# A minibinder on the surface of a cysteine hydrolase family protein

The starting design is a 63-residue helical minibinder that lays its first and third helices against a cysteine hydrolase family protein from Hyphomicrobiales.

Target sequence: MPQNSVHLCVDMQRMFLEGTDWQLPSMPDTLPAIEALVDADPARTVFTRFIPPPAEATHGAWVDYYAAWPRMAREAIAPELLGLAPSLAHYTPPARVFDKPVFSPWWSGELHRLLQQAGIDTVIVSGGETDVCVLATIMGAIDLGYRVWLPTDAVCSSAESCHEAMLSVFESRFGVQVTTCTTDDILAKKLGA

Starting binder: MSLKDVIFELRLLLIFAKAEGYGPDADFDSMTDDELIEYFIENKDDFSDEDYDYFMEKYEEVQ

Structure prediction before any mutation:
Amino acid sequence: MPQNSVHLCVDMQRMFLEGTDWQLPSMPDTLPAIEALVDADPARTVFTRFIPPPAEATHGAWVDYYAAWPRMAREAIAPELLGLAPSLAHYTPPARVFDKPVFSPWWSGELHRLLQQAGIDTVIVSGGETDVCVLATIMGAIDLGYRVWLPTDAVCSSAESCHEAMLSVFESRFGVQVTTCTTDDILAKKLGA
Amino acid sequence: MSLKDVIFELRLLLIFAKAEGYGPDADFDSMTDDELIEYFIENKDDFSDEDYDYFMEKYEEVQ
Repeated sequence: MPQNSVHLCVDMQRMFLEGTDWQLPSMPDTLPAIEALVDADPARTVFTRFIPPPAEATHGAWVDYYAAWPRMAREAIAPELLGLAPSLAHYTPPARVFDKPVFSPWWSGELHRLLQQAGIDTVIVSGGETDVCVLATIMGAIDLGYRVWLPTDAVCSSAESCHEAMLSVFESRFGVQVTTCTTDDILAKKLGA
Repeated sequence: MSLKDVIFELRLLLIFAKAEGYGPDADFDSMTDDELIEYFIENKDDFSDEDYDYFMEKYEEVQ
């Protein structure tokens, strides 16, 4: 792990693994890589969770979003499905959890404030989906000045063509801010400054 | 893993725990590394058992 880094493990939740309308068939394939990253230094992991807000806190186009996905609304989804994948949940503590009601974990400014207070300048991003929450996480980190390490074997999407397109964008357009790599590269500490 | 790494990770934990409304109500930002280690060793009751055991084990490994 880089010296001033955290691993942002994005939305590895049971609702994306367990037979819901939002199930990601490719997410189980990433679990071994993600588990290896977390297990190497659990105290450096922050798990993000997407937590649907209650209906009274749902505004604008998000109202339309949950009209299209009514079984995934806060009031409909079984609360236990918001939890982390079981193989990851046992790392808390010392790993921490950060909840967000939208795609980006940067939405409130609180995550950035906490990471700045801790002296973090680098984020390793894993989880899903590459083209949704992972995308939002990476782009917000870039805008806020973080160095990003992207182990491509530790991210997934239900839309393979979108997954490949996003990896291509990160490699070709953001090569100064984003280092694309593998989990093995991070664990071997090959990816310095 | 160095002692400096253990201290860094302890600070990271405390920052997140405090923001979530958990953990000790102490001003960790004003503590030097030596002060933080002394506080950690001497104030077990201010931490959860799981956090204390984890970081005490890491501290002992880097002695």

Helix 1 makes most of the contact, running from the target's N4 and R44 to a hydrophobic patch around its V46, L111, L114 and L115. Helix 3 rests against the target's A43, P93 and P94.

All structures and outcomes here are computed predictions, not measurements. Each step makes one mutation in the binder and is compared with the parent sequence, the best design so far.

## Helix 1 and the loop that follows it

The first step is D29A. The binder's D29, in a loop, packs against the target's Q117 and hydrogen-bonds to it. The variant's predicted binding is on par with that of the parent sequence, which stays as it is. Alanine still touches Q117 but cannot form the hydrogen bond, suggesting that the bond contributes little in this setting.

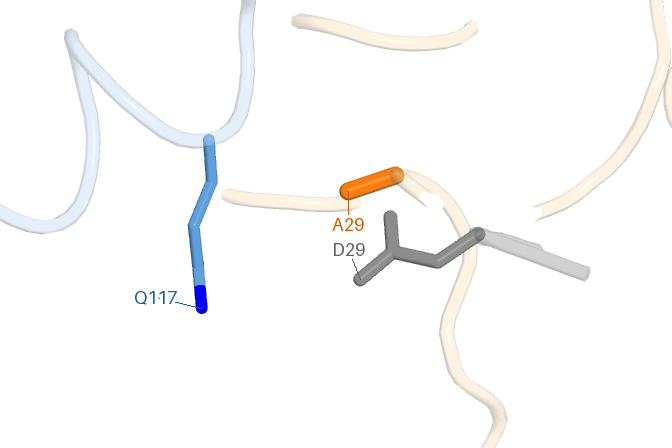
D29A beside the target's Q117, with the old side chain in gray, the new one in orange and target residues in blue. Here and below, any dashes link polar atoms that lie close in one sampled model; the discussion ignores those that don't recur across predictions.

F8Y adds a hydroxyl to a helix 1 ring that lies against the target's N4, R44 and I120. It is expected to weaken binding greatly and is dropped. The tyrosine keeps R44 and I120, trades N4 for Q3 and hydrogen-bonds to the backbone of the target's A118. A new hydrogen bond need not be a gain: this one may not repay the cost of taking the hydroxyl out of water.

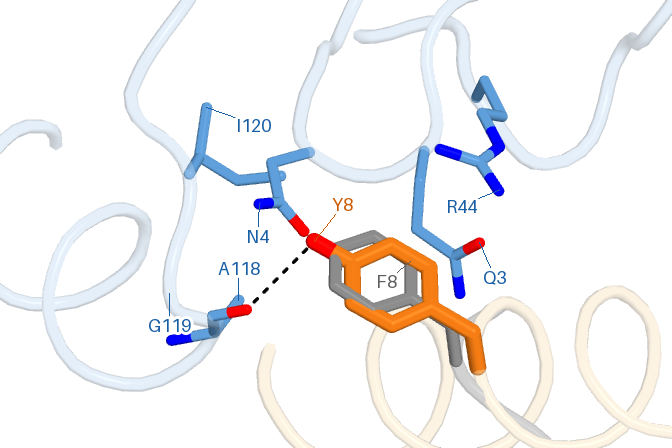
F8Y with the target's Q3, N4, R44, A118, G119 and I120.

The binder is next altered by I15H, where isoleucine packs against L114, Q117 and A118 of a target helix. Its predicted grip loosens, so I15 stays. Histidine keeps the Q117 and A118 contacts but loses L114, probably because a flat, polar ring is a poorer partner for leucine.

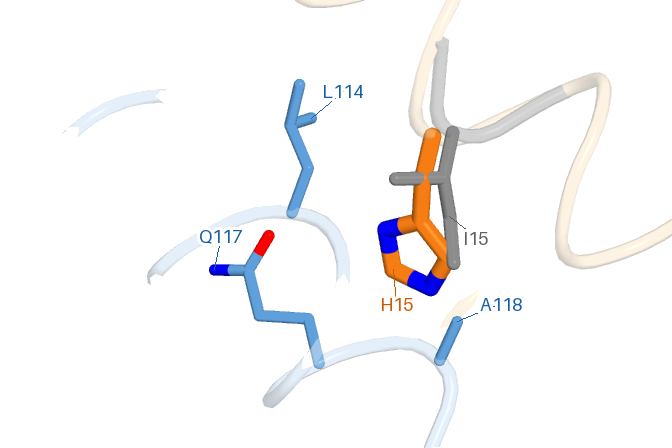
I15H with the target's L114, Q117 and A118.

## Helix 3 against the target's A43 and P94

Y54R replaces a helix 3 tyrosine that rests on the target's A43 and P94. Computed affinity falls sharply, and the mutation is set aside. The variant cannot be placed reliably on the target, so there are no new contacts to read. A flexible, charged chain plausibly cannot replace a broad ring against these small nonpolar residues.

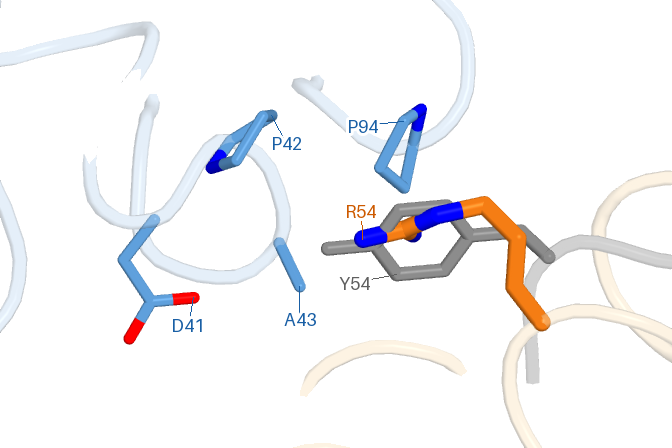
Y54R with the target's D41, P42, A43 and P94.

Y54M puts a nonpolar side chain in place of the same ring on A43 and P94. With it, the binder is predicted to bind far more loosely, and Y54 remains. Again no dependable pose emerges. Hydrophobicity alone seems insufficient, which points to the tyrosine's shape and perhaps its hydroxyl.

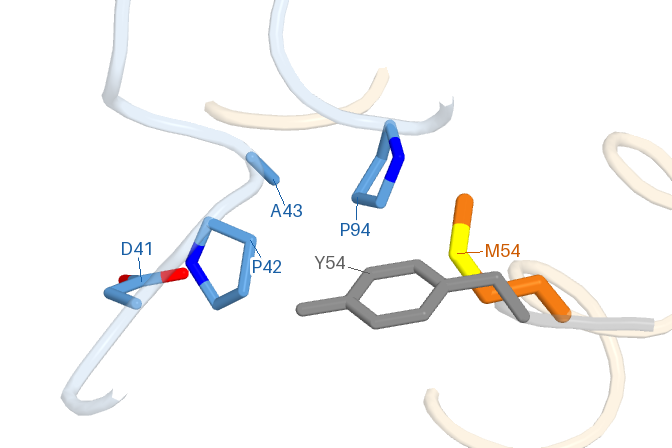
Y54M with the target's D41, P42, A43 and P94.

## The hydrophobic patch

F16L changes the helix 1 residue that reaches the target's V46, R96, L111, L114 and L115. In predicted binding it is a setback, and it is not kept. Leucine retains only R96 and L114, although the binder's Y54 picks up the target's P42. The smaller side chain apparently cannot fill the space the ring occupies.

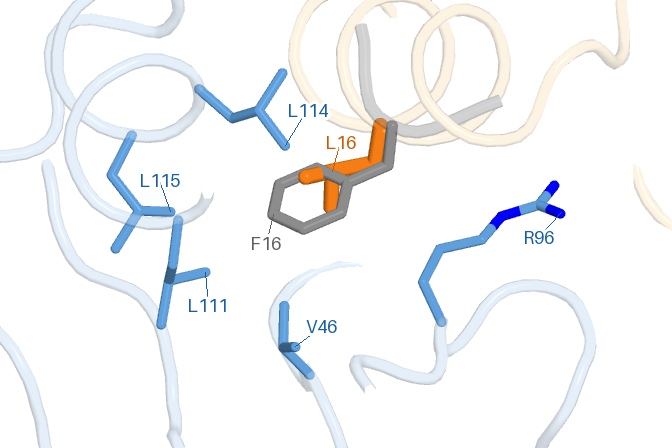
F16L with the target's V46, R96, L111, L114 and L115.

I15A shortens the binder side chain that covers the target's L114, Q117 and A118. This variant's modelled binding is much weaker than that of the parent sequence, so it is discarded. Alanine only grazes L114 and Q117, and the neighboring F16 loses the target's L111 and L115. New contacts elsewhere, including a salt bridge from the binder's D5 to the target's R44, do not compensate. I15 likely both covers L114 and helps seat F16.

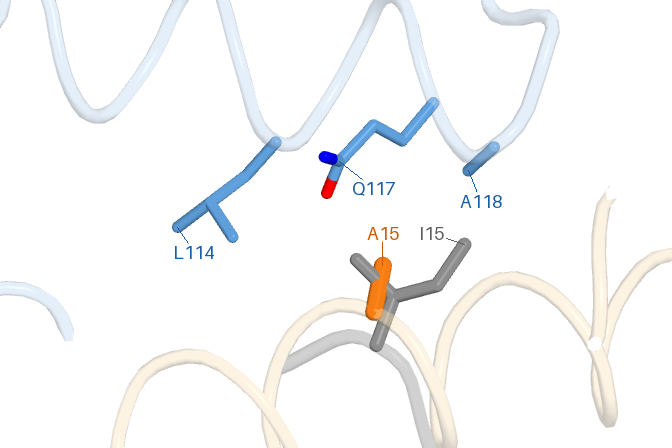
I15A with the target's L114, Q117 and A118.

## Around the target's R96

L13I swaps a helix 1 leucine that packs on the target's R96 for its isomer. It is expected to improve binding, and it joins the parent sequence. Isoleucine itself hardly reaches R96, but the binder's L12 gains the target's A118 and I120, and its D51 gains P93, while its F55 leaves A43. The new shape may let the helices settle differently, though the contacts give no clear explanation.

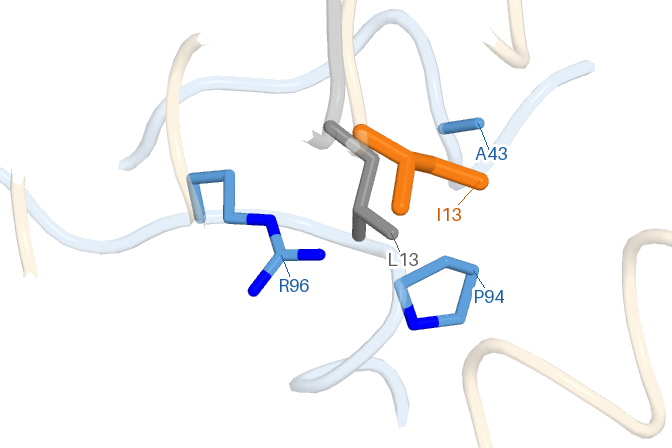
L13I with the target's A43, P94 and R96.

The binder is then altered by D51Q on helix 3, where aspartate now touches the target's P93 and forms a salt bridge with R96. The modelled grip becomes much looser, and D51 is retained. Glutamine keeps P93 but has no charge to pair with the arginine, the likeliest cause. The binder's L12 also slips off A118 and I120, and new contacts from its I13 and D29 do not make up the difference.

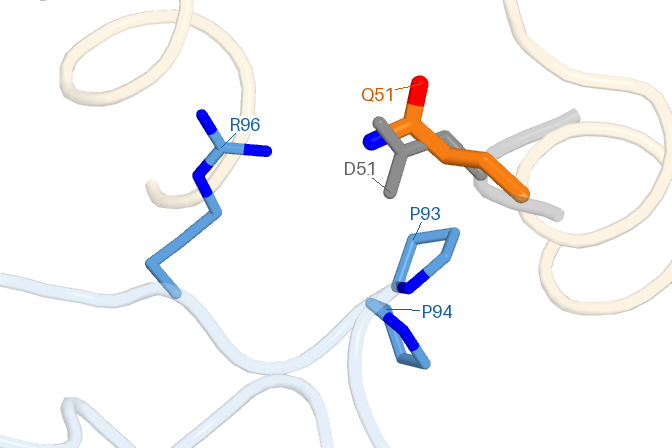
D51Q with the target's P93, P94 and R96.

F16I replaces the ring lying among the target's V46, R96, L111, L114 and L115. Predicted affinity drops steeply, so the parent sequence is unchanged. No trustworthy pose is found. Like leucine, isoleucine probably lacks the reach for this pocket, and branching close to the backbone may worsen the fit.

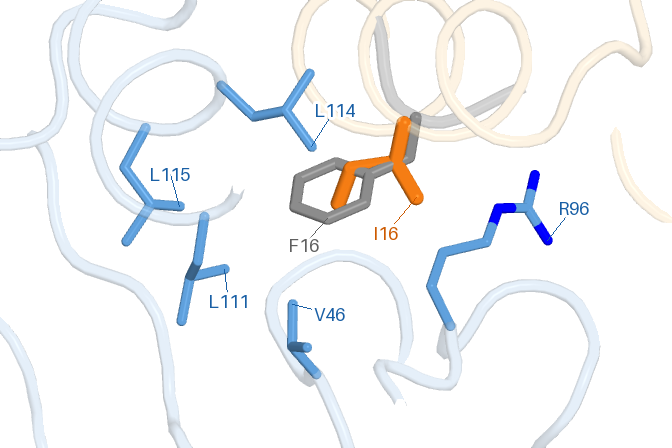
F16I with the target's V46, R96, L111, L114 and L115.

## Around the target's R44

L12P falls in the middle of helix 1, where leucine contacts the target's V6, R44, A118 and I120. Carrying it, the binder is expected to bind far more loosely, and it is rejected. Its position on the target becomes uncertain. Proline lacks the backbone NH that a helix needs, so it likely distorts helix 1 as well as removing the leucine's packing.

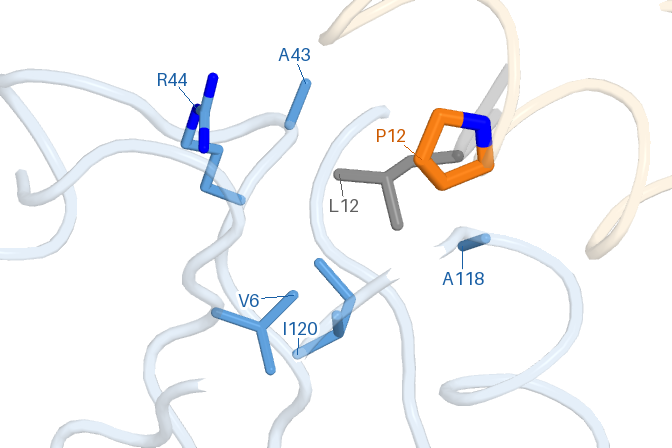
L12P, laid onto the earlier design's pose, with the target's V6, A43, R44, A118 and I120.

E9N changes a binder glutamate that packs on the target's A43 and R44, forms a salt bridge with R44 and sits near the like-charged D41. In predicted binding it improves on the parent sequence, and it is carried forward alongside L13I. Asparagine keeps the packing and hydrogen-bonds to both D41 and R44. A neutral amide can partner an acid and a base at once, and relieving the repulsion probably outweighs the lost salt bridge. The gain comes even though the binder's L12 loses A118 and I120, so those contacts seem dispensable.

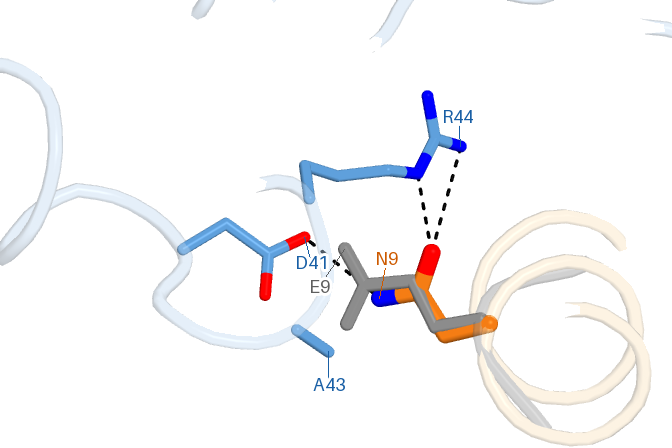
E9N with the target's D41, A43 and R44.

F8I removes the binder's ring from the target's N4, R44 and I120. The variant's computed binding is weaker than that of the parent sequence, which keeps F8. Isoleucine touches Q3, N4 and R44 but misses I120. The binder's K4 and D5 gain contacts, while F16 loses the target's L111 and D51 loses P93, suggesting that a shorter side chain here shifts the whole pose.

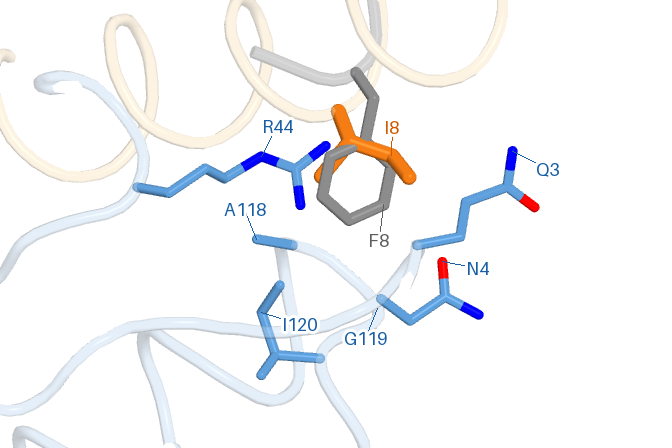
F8I with the target's Q3, N4, R44, A118, G119 and I120.

L12F enlarges a binder residue that now packs on the target's V6 and R44. It is predicted to weaken binding and is not adopted. The ring keeps V6 and reaches V46, L115, A118 and I120, but it gives up R44, and the binder's D51 leaves P93. Wider contact is not necessarily better fit, and the extra bulk may nudge the binder out of place.

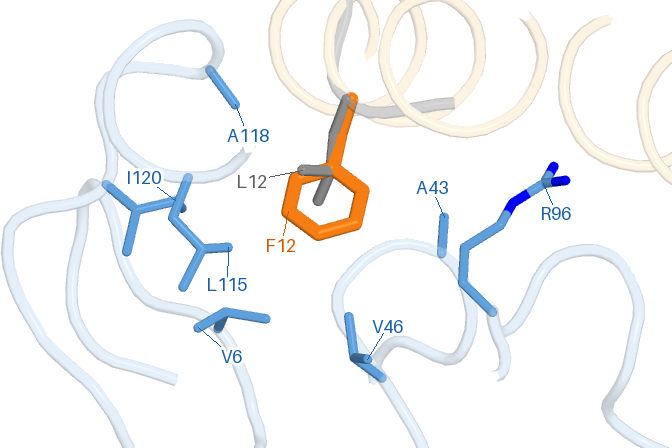
L12F with the target's V6, A43, V46, R96, L115, A118 and I120.

## The flanks of the interface

D29A returns in the current parent sequence, where the aspartate only brushes the target's Q117. This time the predicted grip loosens, and D29 stays. Alanine packs on Q117, so the local contacts do not explain the result. Farther away, amid other shifts, the binder's Y54 loses A43 and a hydrogen bond to the target's D41. A mutation that looks neutral in one background can evidently be costly in another.

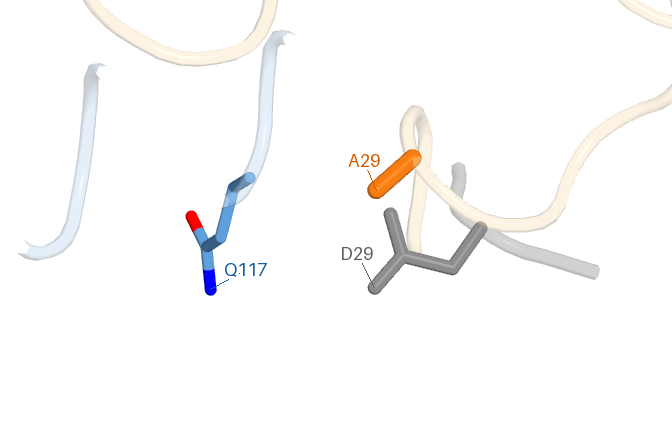
D29A with the target's Q117.

F8W sets a larger ring where the binder's phenylalanine meets the target's N4, R44 and I120. Modelled affinity worsens greatly, and the mutation is dropped. Tryptophan keeps those contacts, adds Q3 and G119 and hydrogen-bonds to the Q3 backbone, yet the binder's I13 loses A43 and its F16 loses L111. Taken with tyrosine and isoleucine, this suggests a site closely matched to phenylalanine's size and nonpolar character.

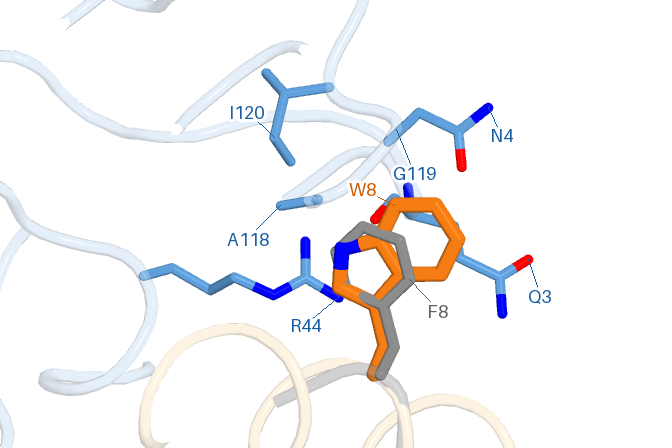
F8W with the target's Q3, N4, R44, A118, G119 and I120.

Y54P replaces the tyrosine that now hydrogen-bonds to the target's D41 while resting on A43 and P94. The resulting binder is predicted to hold far more loosely, so Y54 is kept. Proline makes no lasting contact with the target. As with arginine and methionine, the ring and hydroxyl are gone, and proline may also disturb helix 3.

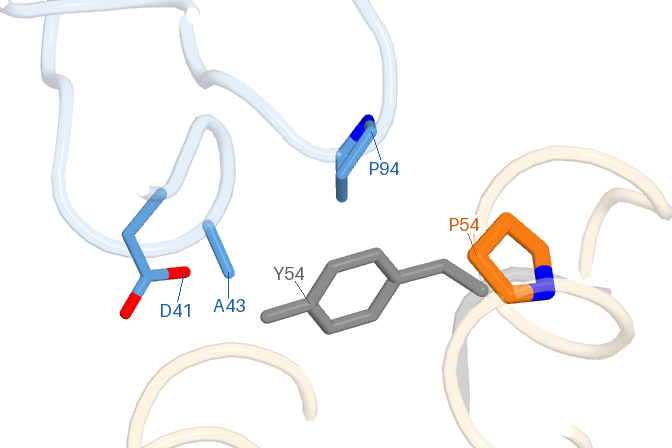
Y54P with the target's D41, A43 and P94.

S48G removes the side chain of a binder loop serine that only skims the target's P93. In computed binding it is a loss, and it is left out. Glycine has no consistent contact with the target. So faint a contact hardly explains the change; a more flexible loop may position helix 3 less well.

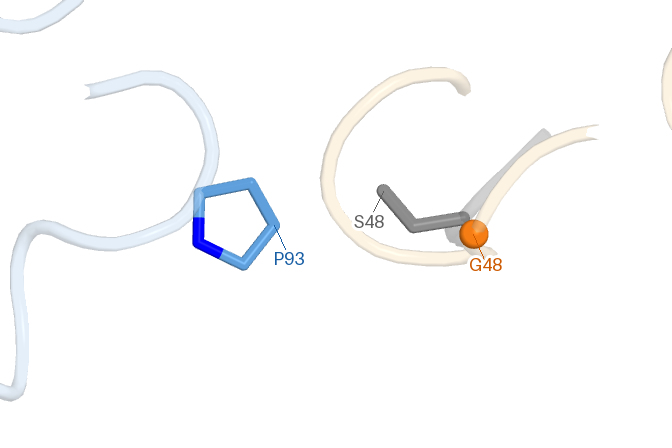
S48G with the target's P93.

## The whole interface

The best design carries E9N and L13I. Its interface is modelled with confidence, and its predicted binding is far better than that of the starting design.

Final binder: MSLKDVIFNLRLILIFAKAEGYGPDADFDSMTDDELIEYFIENKDDFSDEDYDYFMEKYEEVQ

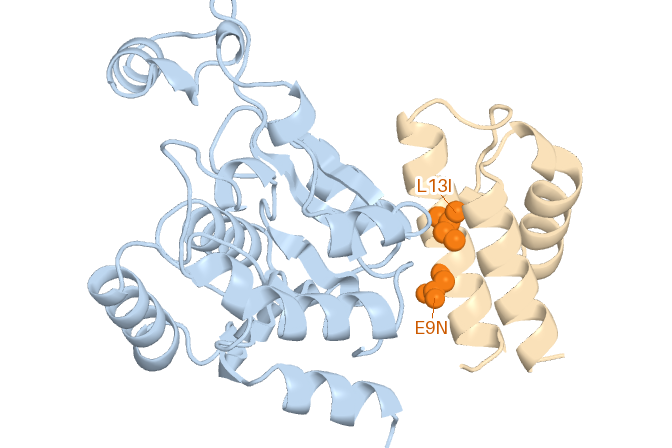
The final complex, with the target in pale blue, the binder in pale orange and the side chains that differ from the start as orange spheres.

On helix 1, the predictions favor a fitted hydrophobic face: F8 against the target's N4, R44 and I120, L12 against V6 and R44, I15 over L114, and F16 in the pocket around V46, L111 and L115. At binder position 13 they prefer isoleucine, which ends up against the target's A43, to leucine. On helix 3 they favor Y54, with its ring on the target's A43 and P94 and a hydrogen bond to D41.

Charge should follow the local surface. The predictions favor a neutral amide at binder position 9, between the target's D41 and R44, and an acid at 51 to pair with R96. The binder's E20 also pairs with R96, though it goes untested. They disfavor smaller side chains at binder positions 8, 15 and 16, larger ones at 8 and 12, a polar ring at 15, proline in the contact helices and trimming the loop residues D29 and S48, even when a mutation brings new contacts.